Designing a minibinder against an anti-sigma factor

The starting design is a 75-residue, three-helix minibinder that lies across a largely helical surface of its target, an anti-sigma factor from Actinomycetota.

Target sequence: MACSELVELVTDYLEGALEDAERARLDAHLAECDGCTAYLEQMRTTIRLTGVLTEDRIPPEGREQLLHVFRAWREGSTP

Starting design: NSEELEQIVQIQFARLYKMARRRGDKKMARATLRYEGLAQMAFFRARRAGRELSEEEVRRIGEEAMRELAREVAQ

Predicted starting complex, target first:
């Protein structure tokens, strides 16, 4: 399993949506790759942060970037 | 400092992920984590190589990831 393949599957892995065989392949890769293990821990932290975020915890420049991307996503226009 | 900016990058993507999940947009949620992951891997690789990332580098990496996400979303 390549690291790029793990990146494509990480969301399903974290949400419990991977089938047993695919999950086992990913677990085996994590046991041998510290880069992907660190990556997974960062993604777990990101998901945990969604439960505690408020707008007053995000710097103004971060809010502007976020709104720009979200606005583009809603409208389907180029940035 | 650069570690604080790395956290800010992570928080930006976490907000987008939360919004995508609330909207039920699985494609957006996947894309958000994928592009955050590319930025986090770049941070990790720099630290593994013994390099200390500058604030400018962290900002550039985070902005490139966010720009690529915006481009994919617009398609």

The binder's first helix runs from target Q42 and T46 toward a hydrophobic patch that includes target I58, L66 and F70. Its second helix covers target V7, T11, Y39 and M43, and its third rests against target V69 and W73. All structures and binding outcomes here are computer predictions, not measurements. Each variant is made from the best design so far, called the baseline, and compared with it. Changes always refer to binder residues.

1. What does Q10N/D25E do to the starting design? The pair is computed to be unfavorable, so the baseline stays. Binder Q10 originally hydrogen-bonds to target Q42 and T46, and D25, in a binder loop, to target W73. Both changes keep the functional group but alter its reach, which may spoil those bonds. The variant has no reliably modelled position on the target, and neither change can be singled out.

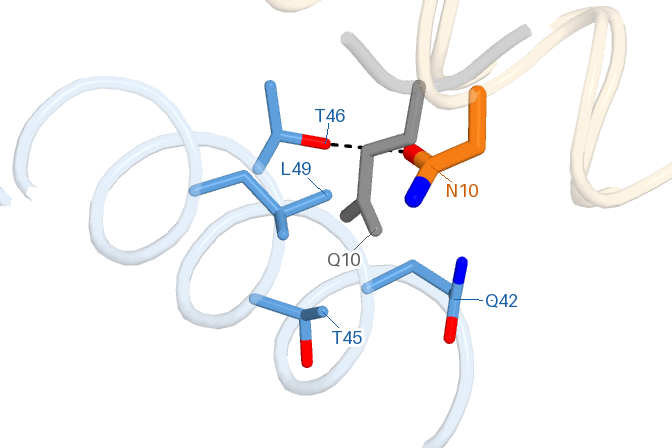
Q10N beside target Q42, T45, T46 and L49, with the old side chain in gray, the new one in orange and target residues in blue. In every panel, a dashed line is a polar contact in that particular model; the text counts only contacts that most of the models share.

2. How does R15Y, in the first helix, fare? It brings a large predicted gain and becomes the baseline. The arginine lies against target L53, I58 and L66, whereas the tyrosine meets target E55, I58 and F70. Nearby, binder L16 now reaches target F70, and binder M19 and A20 reach target W73. An aromatic ring probably suits this mostly nonpolar patch better than a charged group does, letting the helix settle against it.

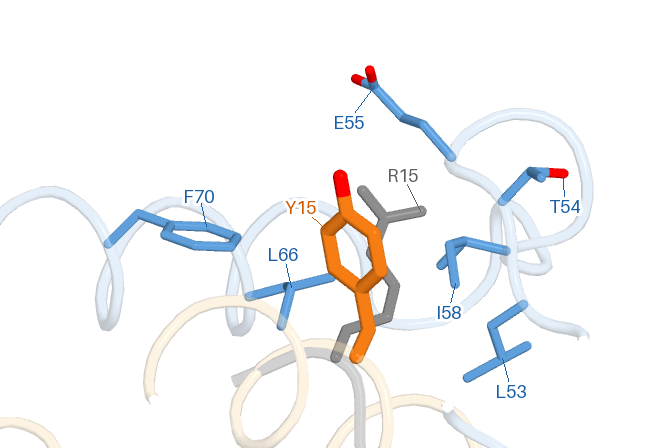
R15Y among target L53, E55, I58, L66 and F70.

3. What follows from I11L/M66L? The modelled interface improves, and both changes are carried forward. In the first helix, position 11 shifts from target L53 to L49, while position 66 in the third helix stays on target V69. Binder Q12 also gains a hydrogen bond to target Q65. Both sites remain hydrophobic, so the benefit probably comes from shape, though it cannot be assigned to either leucine.

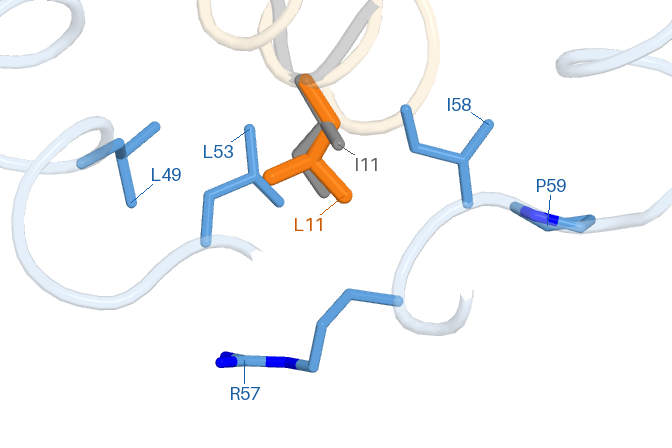
I11L with target L49, L53, R57, I58 and P59.

4. How does the interface respond to L16D/L33D? This variant is predicted to bind far worse and is set aside. In the baseline, binder L16 nestles against target L66, V69 and F70, and binder L33 against target T11 and M43. The variant cannot be placed with confidence. Burying a carboxylate strips away its water at considerable cost, a likely problem at either site.

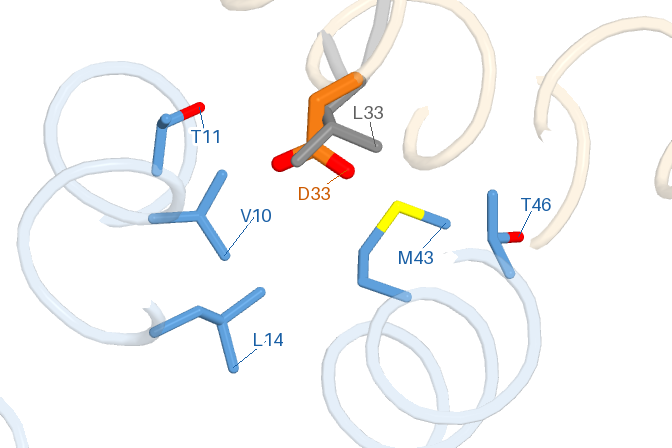
L33D, laid onto the earlier design's pose, near target V10, T11, L14, M43 and T46.

5. What happens with Q12L in the first helix? The result is a predicted loss, and the glutamine stays. Leucine preserves contact with target G62 and L66 but cannot make the glutamine's hydrogen bonds to the target's G62 backbone and Q65. Binder E63 comes into contact with target Q65, apparently without making up the difference. The amide seems to supply something that nonpolar bulk does not.

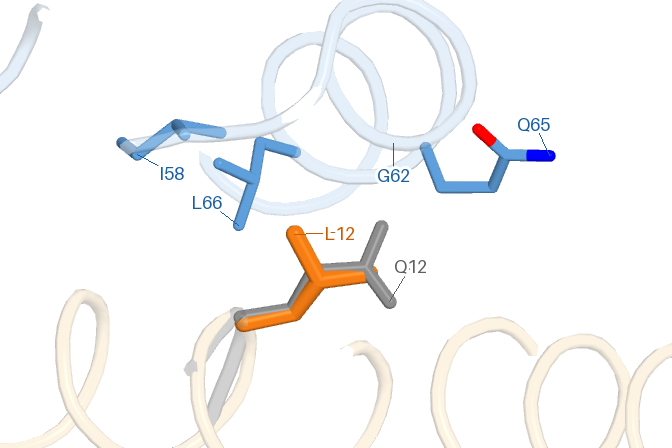
Q12L next to target I58, G62, Q65 and L66.

6. What is the effect of A29K in the second helix? It is expected to enhance affinity and joins the baseline. Alanine only grazes target T11, while the longer, positively charged lysine forms a salt bridge with target E15. Elsewhere, binder Y17 gains contact with target T50, and target Y39 trades its contact with binder M41 for a hydrogen bond to the backbone of binder L33. The new charge pair is the simplest explanation.

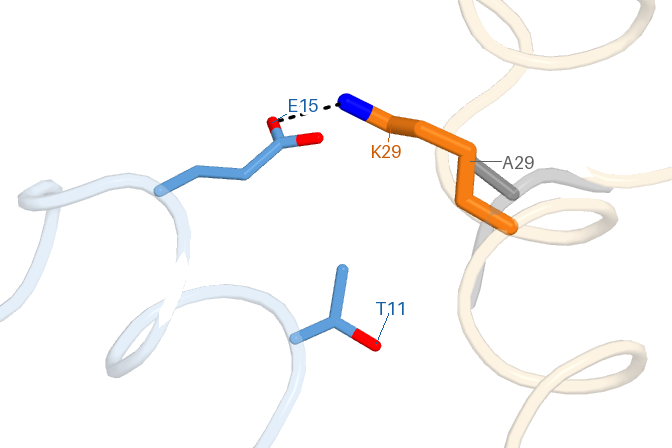
A29K with target T11 and E15.

7. How does Y15R, which restores the starting residue, compare now? The modelled interface deteriorates sharply, so the tyrosine is retained. In this baseline the ring touches target L53, E55, I58, L66 and F70, of which arginine keeps only I58. Binder Q12 and E63 also lose their hydrogen bonds to target Q65, and binder A14 leaves target L49. This supports the idea that the ring both fills the patch and steadies its surroundings.

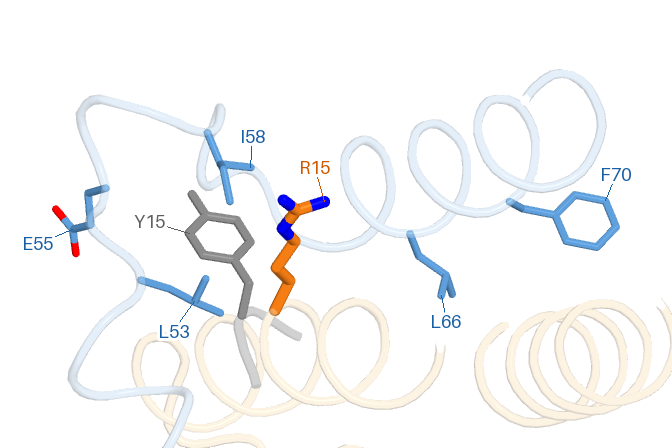
Y15R among target L53, E55, I58, L66 and F70.

8. What comes of E63H/L69E in the third helix? The variant is predicted to bind worse and is dropped. Histidine gives up the hydrogen bond from binder E63 to target Q65, and binder R34 loses contact with target V7. The new glutamate at position 69 still touches target V69, but it puts a charge beside a nonpolar side chain. The lost bond, the mismatch or both could be responsible.

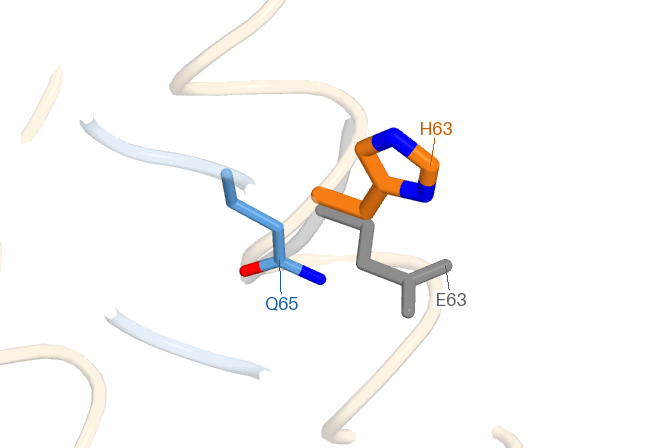
E63H beside target Q65.

9. Where does R23V/E36V leave the design? It produces a large predicted loss, and the baseline stands. Valine at position 23 maintains contact with target W73. Binder E36, however, lies against target M43 and T46 and hydrogen-bonds to T46, which the shorter valine scarcely reaches. Hydrogen bonds from binder Q10 to target Q42 and T46, and from binder K18 to the target's T50 backbone, also disappear. Damage to this polar network may outweigh new packing by binder L33 and M41, though neither change is tested alone.

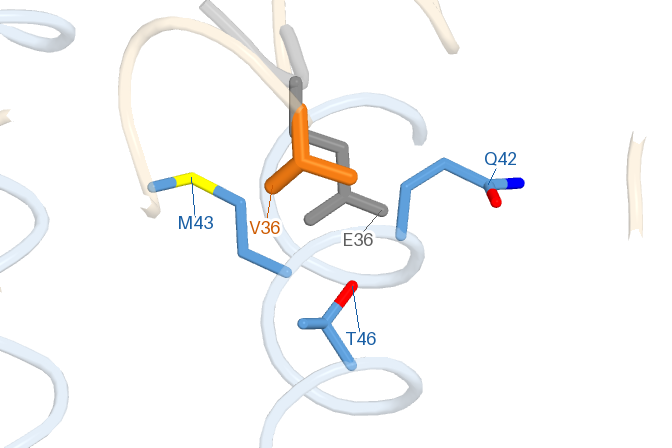
E36V with target Q42, M43 and T46.

10. What does Q40M do in the second helix? It is computed to be unfavorable and is not kept. Glutamine rests against target Q42, while methionine hardly meets it. In the first helix, binder Q10 loses contact with target T45, and binder A14 with target T46. The polar side chain may be a better neighbor for target Q42, helping both helices sit close.

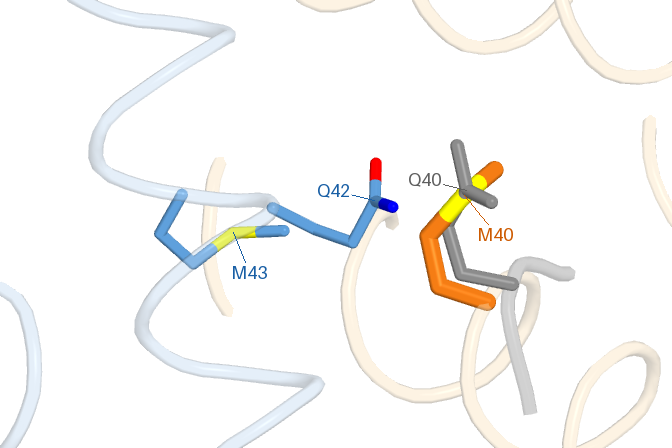
Q40M near target Q42 and M43.

11. And what of the combination M19F/Q40M? It is expected to reduce affinity, leaving the baseline as it is. Phenylalanine at position 19 touches target F70 and W73, just as methionine does, and position 40 again draws away from target Q42. Binder K18 loses its bond to the target's T50 backbone, and binder Q10 and A20 lose some packing. Since Q40M is a predicted loss by itself, the effect of M19F is unclear, beyond failing to rescue it.

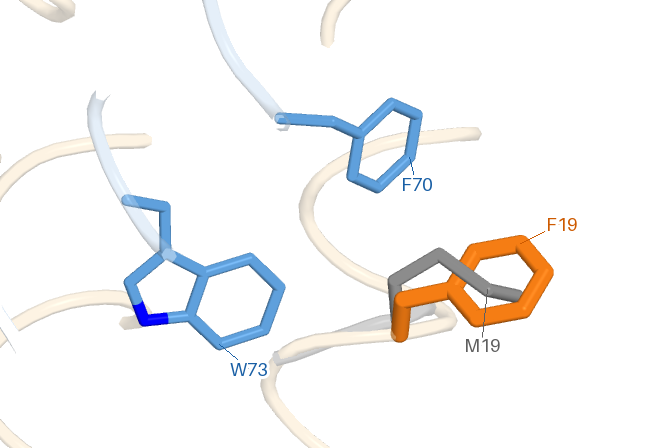
M19F beside target F70 and W73.

12. How does A20D/R30Q turn out? The pair is computed to be strongly unfavorable and is discarded. In the baseline, the small binder A20 sits against target W73, while binder R30 touches target T11 and forms a salt bridge with target D12. No dependable arrangement emerges for the variant. Pressing a charge against the tryptophan and removing a charge pair are both plausible causes.

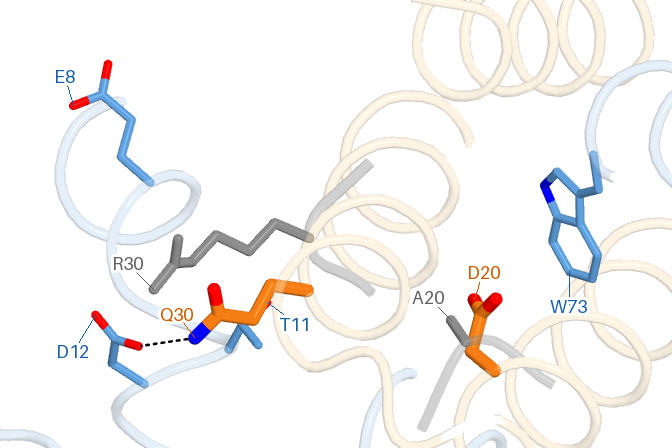
R30Q and A20D with target E8, T11, D12 and W73.

13. What results from L16F/Q75Y? The modelled interface deteriorates greatly, and neither change is adopted. Phenylalanine meets target L66, V69 and F70, as leucine does. At the binder's end, Q75 only brushes target G76, and tyrosine finds no lasting partner. Binder V73 and A74 lose contact with target A72, although binder M41 regains target Y39. The bulkier ring at position 16 might push the third helix outward, but the contacts do not fully explain so large an effect.

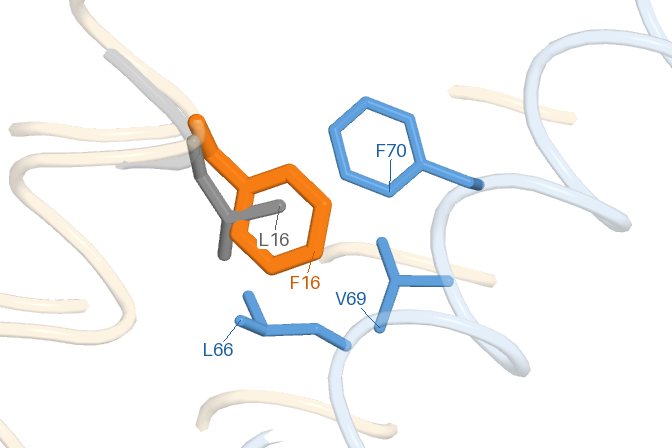
L16F against target L66, V69 and F70.

14. How does the third helix take E63R/V73L? This variant is predicted to bind better and becomes the baseline. Leucine keeps valine's contacts with target A72 and W73, while arginine gives up the hydrogen bond to target Q65 and only skims that residue. Binder M41 gains contact with target Y39, and binder A74 leaves target A72. The larger leucine may fill its space more fully, but the contacts give no clear explanation, and the credit belongs to the pair.

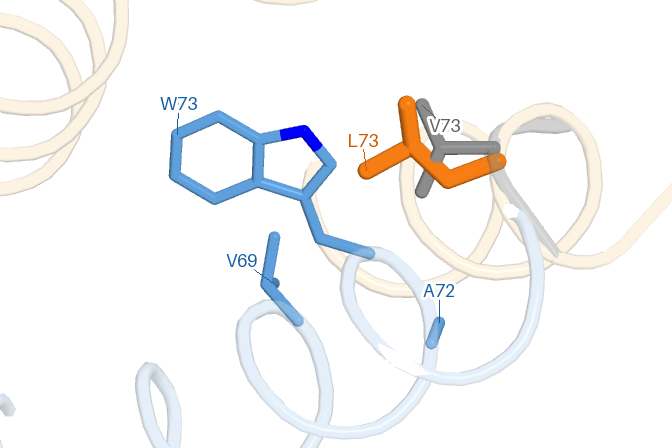
V73L with target V69, A72 and W73.

15. What does L11Y do in the first helix? Predicted binding is essentially unchanged, so the leucine remains. Tyrosine keeps the contact with target L49 and extends to target L53, R57 and I58, while binder K18 loses its hydrogen bond to the target's T50 backbone. These effects may cancel: touching more of the target does not guarantee a predicted gain.

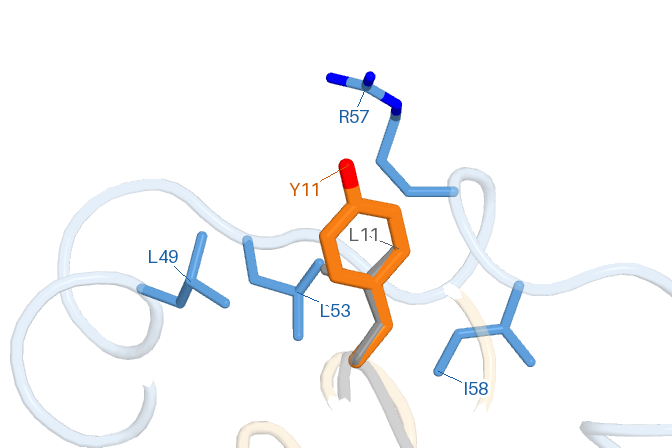
L11Y among target L49, L53, R57 and I58.

16. What is the outcome of L11K/R34E? It is expected to reduce affinity greatly, and the baseline holds. Binder L11 normally rests on target L49, while binder R34 touches target V7 and forms a salt bridge with target E8. The variant's placement is too uncertain to show new contacts. Glutamate could repel target E8, and lysine would bring a positive charge to a nonpolar spot near target R57, so either change may contribute.

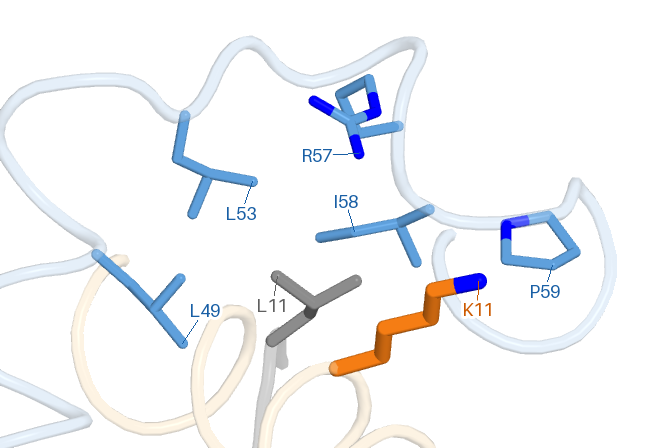
L11K, laid onto the earlier design's pose, near target L49, L53, R57, I58 and P59.

The best design overall is variant 14, which carries I11L/R15Y/A29K/E63R/M66L/V73L. It is predicted to bind far better than the starting design, and its interface is modelled with confidence.

Final design: NSEELEQIVQLQFAYLYKMARRRGDKKMKRATLRYEGLAQMAFFRARRAGRELSEEEVRRIGREALRELARELAQ

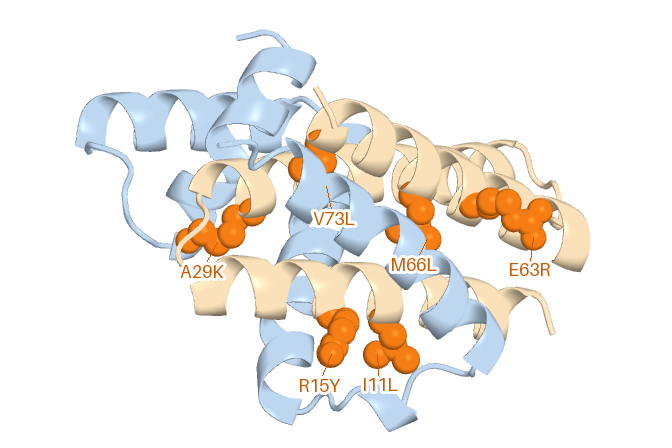
The whole final complex, with the target in pale blue, the binder in pale orange and side chains that differ from the start as orange spheres.

What does this target want from a binder? Above all, the predictions favor well-fitted, uncharged side chains over its hydrophobic surface of L53, I58, L66, V69, F70 and W73. Tyrosine at binder position 15 has the clearest support, alongside the retained L16 and M19. Binder position 11 accepts leucine or tyrosine about equally. Leucines at binder positions 66, 69 and 73 line the target's last helix, although those at 66 and 73 are supported only as parts of paired changes. Binder L33 covers a separate site around target V10, T11 and M43.

Around this core, the predictions favor polar side chains with the reach and charge to meet their partners. Binder Q10, E36 and Q40 gather around target Q42 and T46, and binder Q12 bonds to target G62 and Q65. Positive residues suit the acidic stretch near the target's start, with binder K29 pairing with target E15 and binder R34 with target E8.

The predictions disfavor arginine at binder position 15 and the nonpolar replacements tried at 12 and 40. On the less direct evidence of paired changes, they also argue against new charges at binder positions 11, 16, 20, 33 and 69, extra bulk at 16, shorter side chains at 10 and 36, and loss of the positive charge at 30 or 34.